# A helical minibinder against a DUF4188 protein

## The starting design and its site

The starting design is a 63-residue minibinder that lays its first and third helices against a DUF4188 domain-containing protein from Micromonosporaceae.

Target sequence: MTAEIEGDFAVFITGMRINRYWKIHKWYPNFRDMRKILMALFSDPENGALCAHHAWTRRGPILIGYFRSVEQLERFANDPQQPHAEVWARYFKRMKNNGDVGVWHETFVVRSGEYEAVYDYMPSPTGLAMGTSHVPVERRGDLAVDRRATGARLAKERTAAQTAGDGKAAAGRTPSE

Starting binder: SDPAEDAQEALARLIILIEENKGSDNYDELSKIVKPLVEKAKKDFPDSPEVRILVDFLEDMLS

Backbone model:
């Protein structure tokens, strides 16, 4: 099985490292706040969240989020009315320069067709397939390079079809730059 | 690895597991599994203040 998604998308990975387990008041609220962020994120499709996957490491949790676009992710992250800004403010208040908890994140922009995914003997969709189409691997190819090439071809075909449809509905405007 | 630190990690994971399952259909069964594990850590590490803090938090969660 593989995953199908059209166009560009973003992957967001964030984690917390519990540097001192017994400092519960430093790390426990961050778990509860993360649930609050996820509820807000998925409450509005305009936020662009497709799915999220949780993992536990030896020292704390990791969240892997898949977004329709990096622009939507950045808009949500920078919105002062979203729980993300409030969570960061509470984190800095709790961190009185002693380092009991570490936080990190990474953002990756994926260009259309520049991904490959394979799922075998999975009882349910995981990762990217949680928020996209979960289809037979034959639809995209047997090798990673072939799956990316198929993705690029299909993205080009979709863009051509959209341009033909948009030409019927309205004249497009292109920026001069 | 340090056995007391390994116990701290295990207890911290149990705190998260209990929090994630509060109000679920599985909570009562989970609580029955977790309680003996907390008692074992308490018995095995009686002189660890760090383990005791984590045990006390779990005991309050499960009460």
């Amino acid at each position: 099985m593989t995953a199908e998604i059209e166009g560009d998308f973003a992957v967001f990975i964030t984690g917390m490292r519990i540097n001192r387990y017994w400092k519960i008041h430093k790390w426990y609220p961050n778990f509860r706040d993360m649930r609050k962020i996820l509820m807000a994120l998925f409450s509005d499709p305009e936020n662009g969240a497709l799915c999220a996957h949780h993992a536990w490491t030896r020292r704390g949790p990791i969240l892997i989020g898949y977004f329709r676009s990096v622009e939507q992710l950045e808009r949500f992250a920078n919105d002062p009315q979203q729980p993300h800004a409030e969570v960061w403010a509470r984190y800095f208040k709790r961190m009185k320069n002693n380092g009991d908890v570490g936080v990190w994140h990474e953002t990756f922009v994926v260009r259309s067709g520049e991904y490959e995914a394979v799922y075998d003997y999975m009882p349910s969709p995981t990762g990217l397939a949680m928020g996209t189409s979960h289809v037979p691997v034959e639809r995209r190819g047997d090798l990673a390079v072939d799956r990316r090439a198929t993705g690029a071809r299909l993205a080009k075909e979709r863009t051509a079809a959209q341009t033909a449809g948009d030409g019927k509905a309205a004249a497009g405007r292109t920026p001069s730059e | 690895s340090d056995p007391a630190e390994d116990a701290q990690e295990a207890l911290a994971r149990l705190i998260i597991l209990i929090e994630e399952n509060k109000g679920s259909d599985n909570y009562d069964e989970l609580s029955k599994i977790v309680k003996p594990l907390v008692e074992k850590a308490k018995k095995d590490f009686p002189d660890s203040p760090e383990v005791r803090i984590l045990v006390d938090f779990l005991e309050d969660m499960l009460s």

Helix 1 runs across an aromatic surface made of the target's Tyr21, Trp27, Tyr28, Phe31 and Trp56. Near its beginning, acidic side chains pair with the target's Arg58 and Arg59. Helix 3 covers the neighbouring patch, around the target's Trp22 and Ile24.

All structures here are predicted, and each effect comes from comparing computed interfaces, with nothing measured. Every trial edits the best design so far, called the incumbent.

## The acidic end of helix 1

Trial 1 is E9D+R13K+P36A. Binder Glu9 packs on target Tyr21 and forms a salt bridge with Arg58. Binder Arg13 lies on target Trp56 and hydrogen-bonds to the Thr57 backbone, while Pro36 has no steady contact. The variant is predicted to engage the target far less tightly than the incumbent. It has no reliable pose, and the loss cannot be assigned to any one edit.

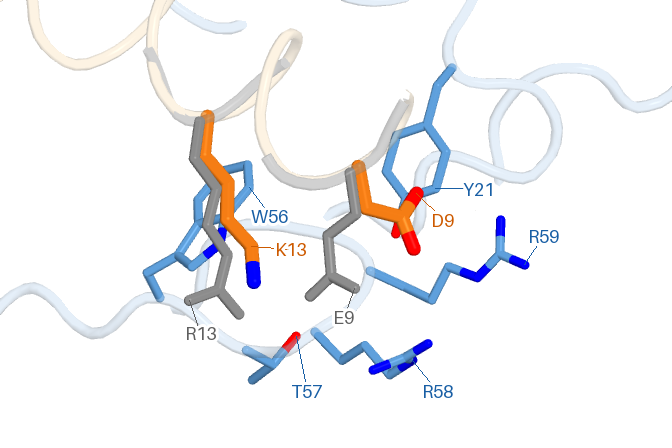
E9D and R13K overlaid on the earlier pose near target Tyr21, Trp56 and Arg58, with old side chains gray, new ones orange and target residues blue. These views use one predicted model apiece and draw its polar contacts as dashes; the description keeps to bonds found in a majority of the models.

Trial 2, E5M+E9D+R13F+I16R, again changes Glu9 and Arg13. It also replaces Glu5, which pairs with target Arg59, and Ile16, which sits against target Trp27, Phe31 and Trp56. This is computed to be a much worse binder, with no trustworthy placement. Removing a salt bridge and pushing a charge into an aromatic patch are both plausible costs.

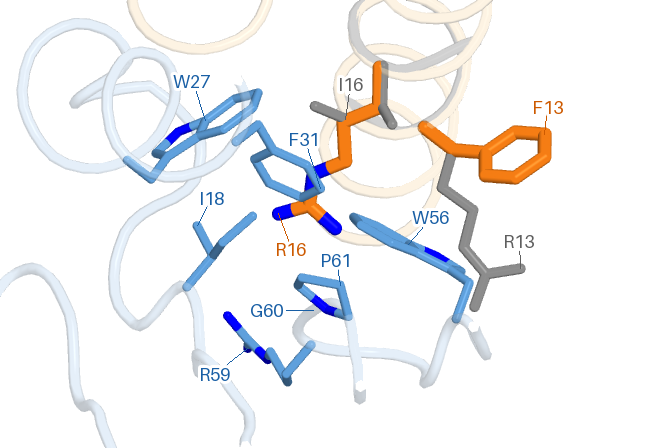
I16R and R13F overlaid on the earlier pose beside target Trp27, Phe31 and Trp56.

Next comes trial 3, E9D+E50R+V55I. Besides shortening Glu9, it alters Glu50, which rests on target Trp22, and Val55, which has no lasting contact. The combination badly hurts predicted binding. The model cannot place the binder with confidence, so no contacts explain why.

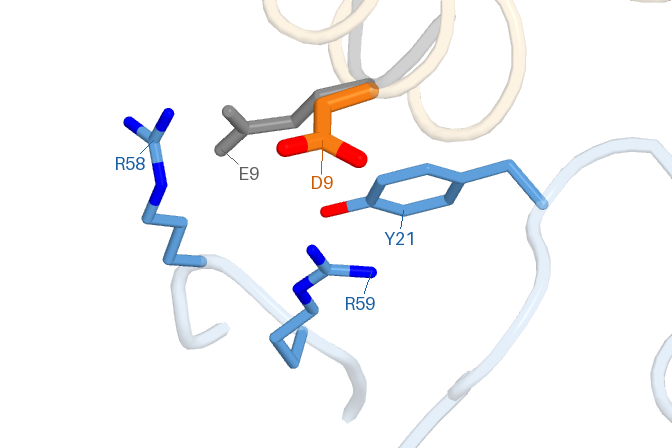
E9D overlaid on the earlier pose near target Tyr21, Arg58 and Arg59.

Trial 4, Q8M+E9D+E50R, repeats the edits at positions 9 and 50 and changes Gln8, which packs on target Tyr21. In this model, the edits leave the binder better at binding, and the variant becomes the incumbent. Met8 stays on Tyr21 and Arg50 on Trp22. Asp9 trades the Arg58 salt bridge for hydrogen bonds to target Tyr21, Trp56 and the Arg59 backbone. Binder Ala12 now reaches Trp56, while Leu54 leaves Trp22.

A short carboxylate appears to fit this spot, and methionine offers a tyrosine ring a greasier surface than glutamine does. Yet Asp9 and Arg50 are also present in trial 3, so their value seems to depend on having Met8, keeping Val55, or both.

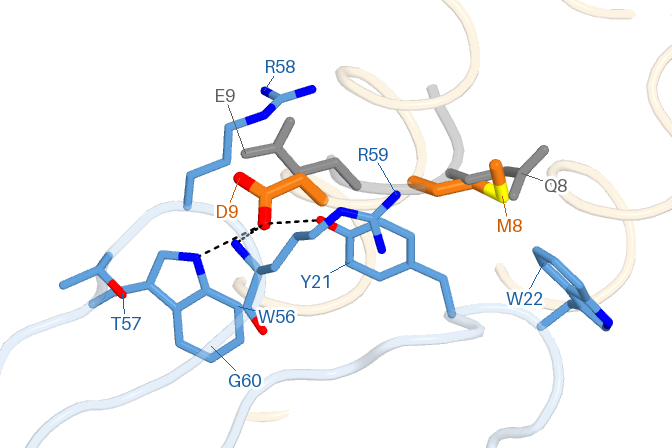
E9D and Q8M among target Tyr21, Trp56, Arg58 and Arg59.

## Around the target's Tyr21, Trp22 and Ile24

Trial 5 is D6G+M8L+I53T. Binder Asp6 pairs with target Arg58, Met8 lies on Tyr21, and Ile53 only grazes Trp22 and Ile24. With these edits in place, expected affinity is far lower and the pose is uncertain. Glycine removes a charge pair and tends to loosen a helix, though the other edits may contribute.

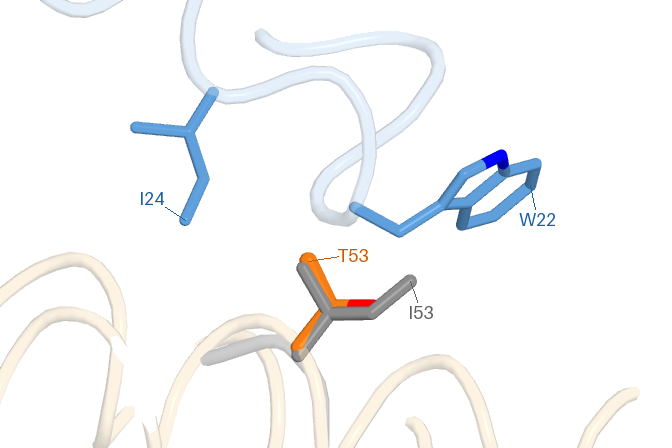
I53T overlaid on the earlier pose beside target Trp22 and Ile24.

Trial 6 makes only I53V, trimming a methyl group from that same lightly touching side chain. The binder is predicted to hold the target much less tightly, and no dependable pose emerges. Such slight contacts do not account for so large a drop.

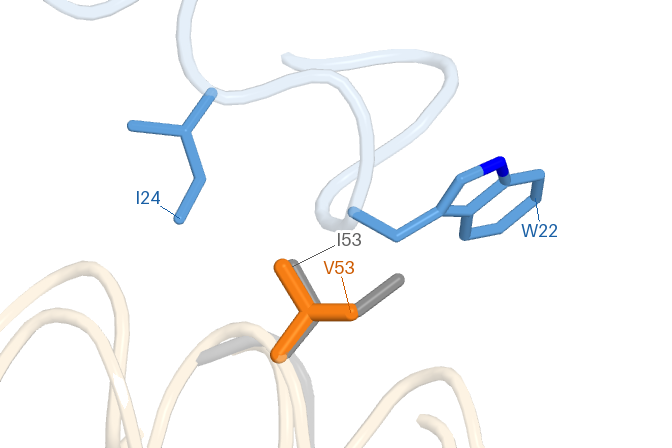
I53V overlaid on the earlier pose beside target Trp22 and Ile24.

Trial 7 is S1W+D9L+R13V+R50D. Binder Ser1 brushes target Arg58, Asp9 makes its hydrogen bonds, Arg13 covers Trp56, and Arg50 rests on Trp22. The variant is modelled as a far worse binder, without a settled position. Leucine cannot make the side-chain hydrogen bonds of Asp9, which is one likely cost among the four edits.

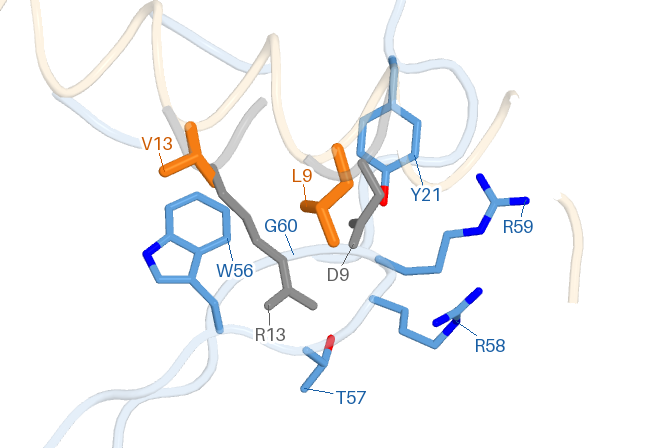
D9L and R13V near target Tyr21, Trp56 and Arg59.

Consider trial 8, D9N+E20L+L54Y+F57Y. Along with Asp9, it changes Glu20, which lies against target Phe31 and Arg35. On helix 3, Leu54 touches target Tyr21 and Ile24, and Phe57 touches Ile24 and Tyr28. Predicted binding suffers heavily, and the placement is unreliable. The tyrosines may bring too much bulk and polarity to the Ile24 patch, or the lost charge at position 9 may matter.

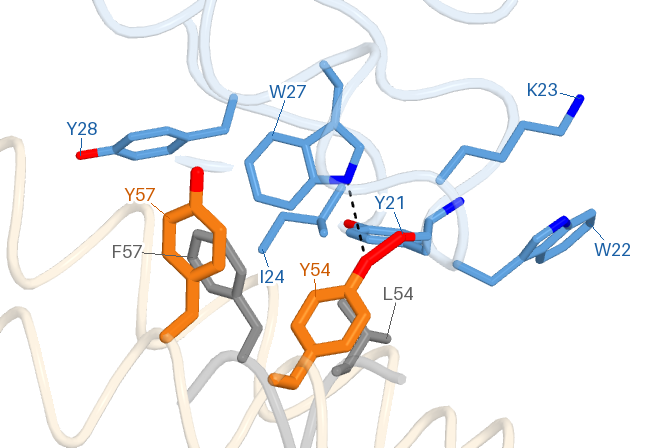
L54Y and F57Y around target Tyr21, Ile24 and Tyr28.

## The middle of helix 1 and the aromatic surface

Trial 9, A12L, enlarges a residue tucked among the target's Tyr21, Trp27 and Trp56. The edit appears to leave the modelled binder much worse at binding, with no credible pose. Alanine probably fills the available room already, so leucine would hold the helix away from the rings.

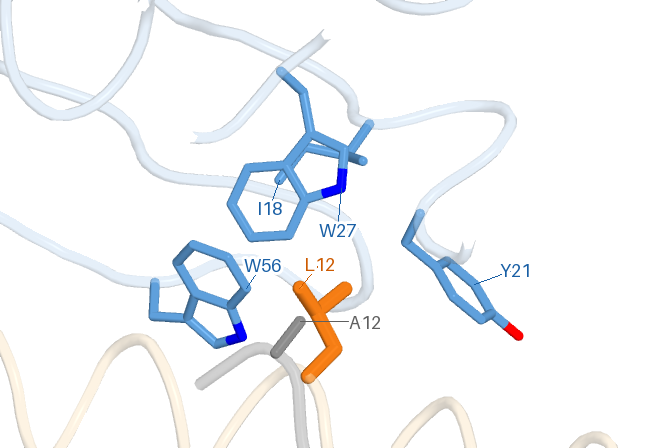
A12L among target Tyr21, Trp27 and Trp56.

Trial 10, I15M, replaces a side chain packed on target Trp27 and Tyr28. Once it is in the sequence, predicted affinity is far lower and the model finds no firm placement. Both residues are hydrophobic, so shape is the likely issue: compact, branched isoleucine may sit against these rings better than flexible methionine.

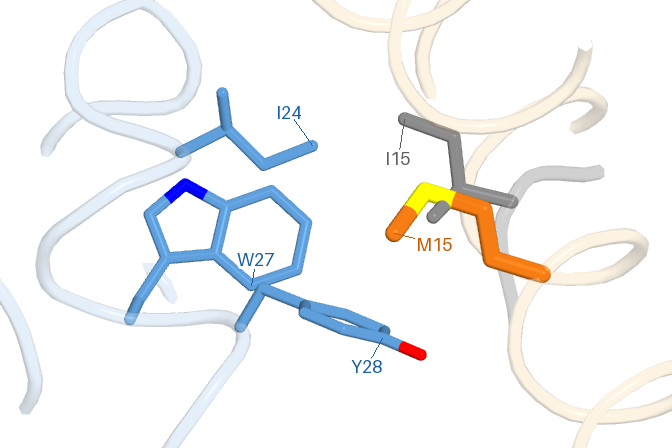
I15M beside target Ile24, Trp27 and Tyr28.

Trial 11, I16F, changes the next residue, which touches target Trp27, Phe31 and Trp56. This binder is predicted to engage the target far more tightly, and it takes over as the incumbent. Phe16 gives up Trp27, keeps Phe31 and Trp56, and extends to the target's His54, Ala55 and Pro61. Binder Ile15 gains contact with Phe31, and Glu20 shifts from Phe31 to hydrogen-bond with His54. The ring seems to fill a hollow that isoleucine only partly occupies, and as the sole edit it earns the credit.

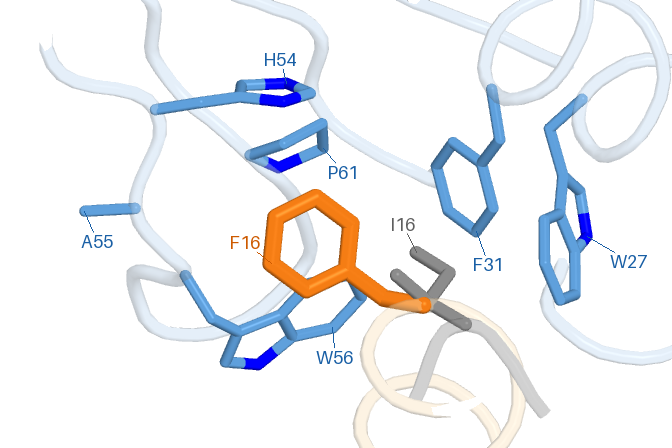
I16F among target Phe31, His54, Trp56 and Pro61.

Trial 12 is D6E+R13K+F16V+K22E. Binder Asp6 pairs with target Arg58, Arg13 lies on Trp56, Phe16 occupies the hollow, and Lys22 makes a backbone hydrogen bond to Arg35. The variant is computed to bind much more poorly, with no convincing pose. Valine presumably leaves the hollow underfilled, which agrees with trial 11, although it is not tested alone.

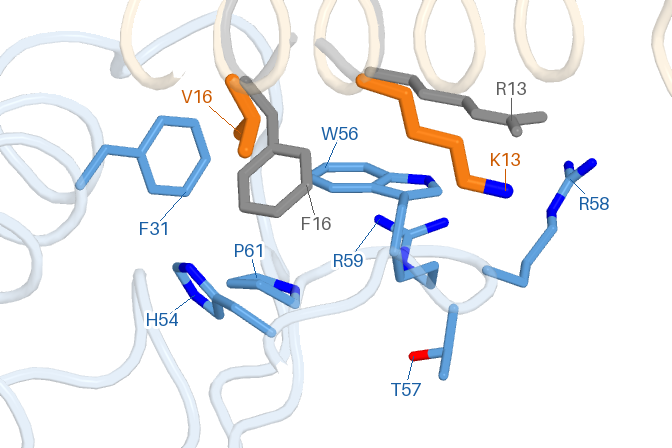
F16V and R13K overlaid on the earlier pose near target Phe31, His54 and Trp56.

## The edges of the site

Trial 13 is D6N+R13K+E20M+I53A. Again Asp6 pairs with target Arg58 and Arg13 lies on Trp56, while Glu20 hydrogen-bonds to His54 and Ile53 packs on Trp22 and Ile24. The set helps predicted binding, and all four edits pass into the incumbent.

Met20 lies along the target's Met34, Arg35 and His54, plausibly extending the nonpolar contact beside Phe16. Asn6 hydrogen-bonds to Arg58, which now also forms a salt bridge with binder Glu5. Lys13 stays on Trp56, and Asp9 settles against that ring too. Ala53 only skims Ile24, while Phe16 loses target Ala55 and Leu54 loses Tyr21. No edit is isolated, and the contacts do not explain why alanine is tolerated at position 53 here when valine is not in trial 6.

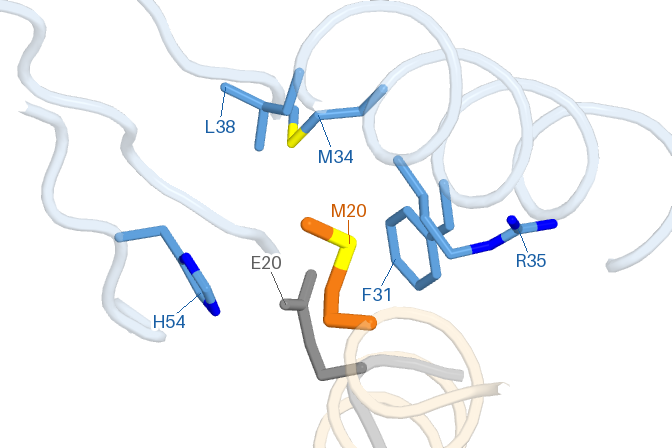
E20M beside target Met34, Arg35 and His54.

Trial 14 is K13R+I15M+E19Y. Binder Lys13 rests on target Trp56, and Ile15 on Trp27, Tyr28 and Phe31. Binder Glu19 packs along Phe31 and Arg32, hydrogen-bonds to Tyr28 and forms a salt bridge with Arg35. In this model, the edits leave the binder far worse at binding. Arg13 keeps Trp56, but Met15 retains only Trp27, consistent with trial 10. Tyr19 still packs but loses the Tyr28 hydrogen bond and the salt bridge, and Met20 slips off target Met34. New contacts from binder Lys22 to Arg35 and Met61 to Tyr28 apparently do not compensate.

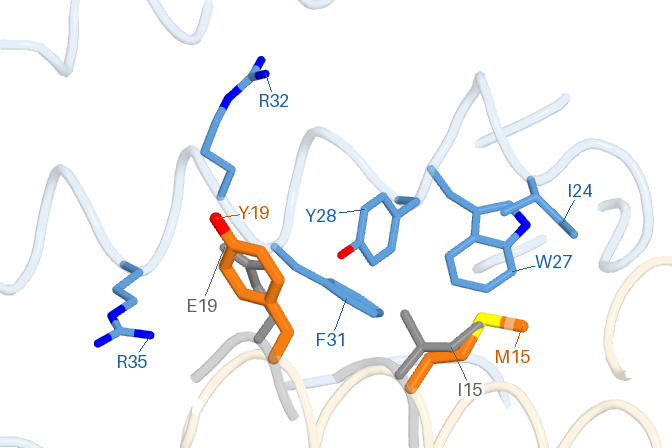
E19Y and I15M near target Trp27, Tyr28, Phe31 and Arg35.

Trial 15 is N6Y+M8Y+D9E+F57L. Binder Asn6 hydrogen-bonds to target Arg58, Met8 covers Tyr21, Asp9 bonds to Tyr21, Trp56 and the Arg59 backbone, and Phe57 spans Ile24 and Tyr28. With these changes, expected affinity drops sharply. Tyr8 adds contact with Trp22, but Tyr6 finds no steady partner and Leu57 misses Ile24. Glu9 keeps the backbone bond while losing those to Tyr21 and Trp56, perhaps because it is too long. Binder Glu5 also parts from Arg58, so the losses are spread across the site.

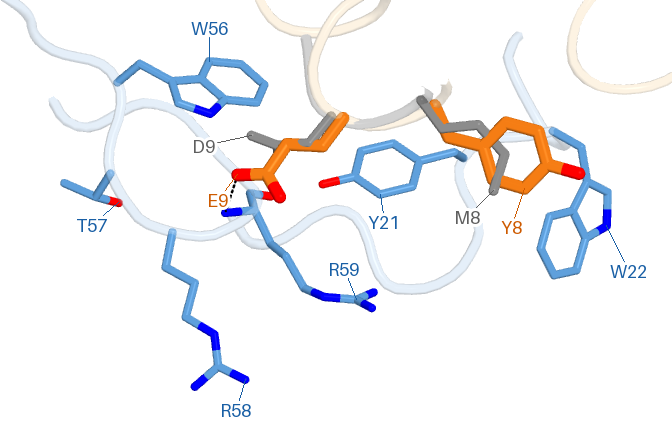
D9E and M8Y near target Tyr21, Trp22, Trp56 and Arg59.

Trial 16 is R50Q+A53I+D60K. Binder Arg50 lies on target Trp22, Ala53 just reaches Ile24, and Asp60 has no steady contact. The variant is predicted to engage the target about as tightly as the incumbent, which stays. Gln50 keeps Trp22, Ile53 packs on Trp22 and Ile24, Leu54 regains Tyr21, and Lys60 remains free of steady contact. The added packing brings no net gain, suggesting some latitude at this edge, unless the edits offset one another.

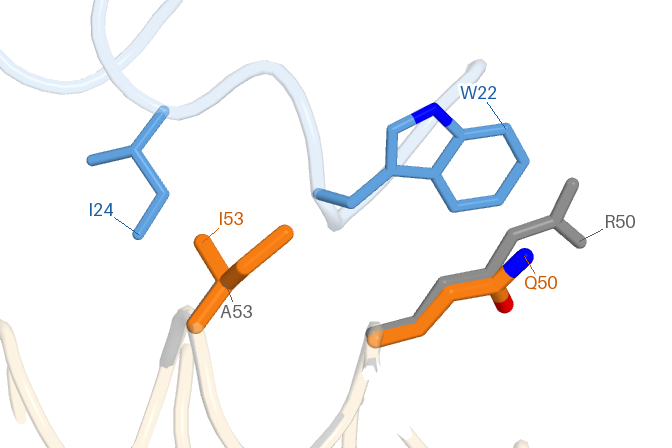
A53I and R50Q beside target Trp22 and Ile24.

## The resulting interface

The best design is that of trial 13, carrying D6N+Q8M+E9D+R13K+I16F+E20M+E50R+I53A relative to the start. It is predicted to bind far better than the starting design, with a confidently modelled interface.

Final binder: SDPAENAMDALAKLIFLIEMNKGSDNYDELSKIVKPLVEKAKKDFPDSPRVRALVDFLEDMLS

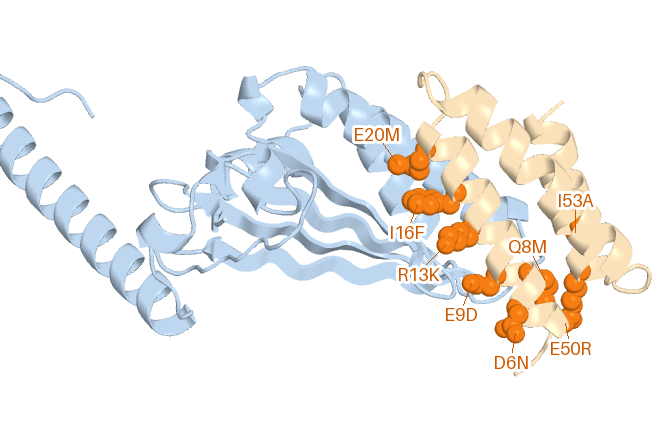
The whole final complex, with the target pale blue, the binder pale orange and side chains that differ from the start as orange spheres.

The predictions favor a helix 1 shaped closely to the target's aromatic surface. The clearest evidence supports a small residue at binder position 12, isoleucine at 15, and phenylalanine at 16 reaching between target Phe31, His54, Trp56 and Pro61. Methionines at 8 and 20 flank this core, though both arrive alongside other edits.

Around the core, the models favor Asp9 hydrogen-bonding to target Tyr21 and Trp56, Glu5 and a polar residue at 6 facing Arg58 and Arg59, and Glu19 linking Tyr28 and Arg35. Lysine or arginine at 13 covers Trp56. On helix 3, Leu54 and Phe57 supply nonpolar packing against target Ile24, while the preferences at 50 and 53 are less settled.

The predictions argue against bulk at 12 and methionine at 15. Less directly, they disfavor a small or charged side chain at 16 and the loss of the acids at 9 and 19.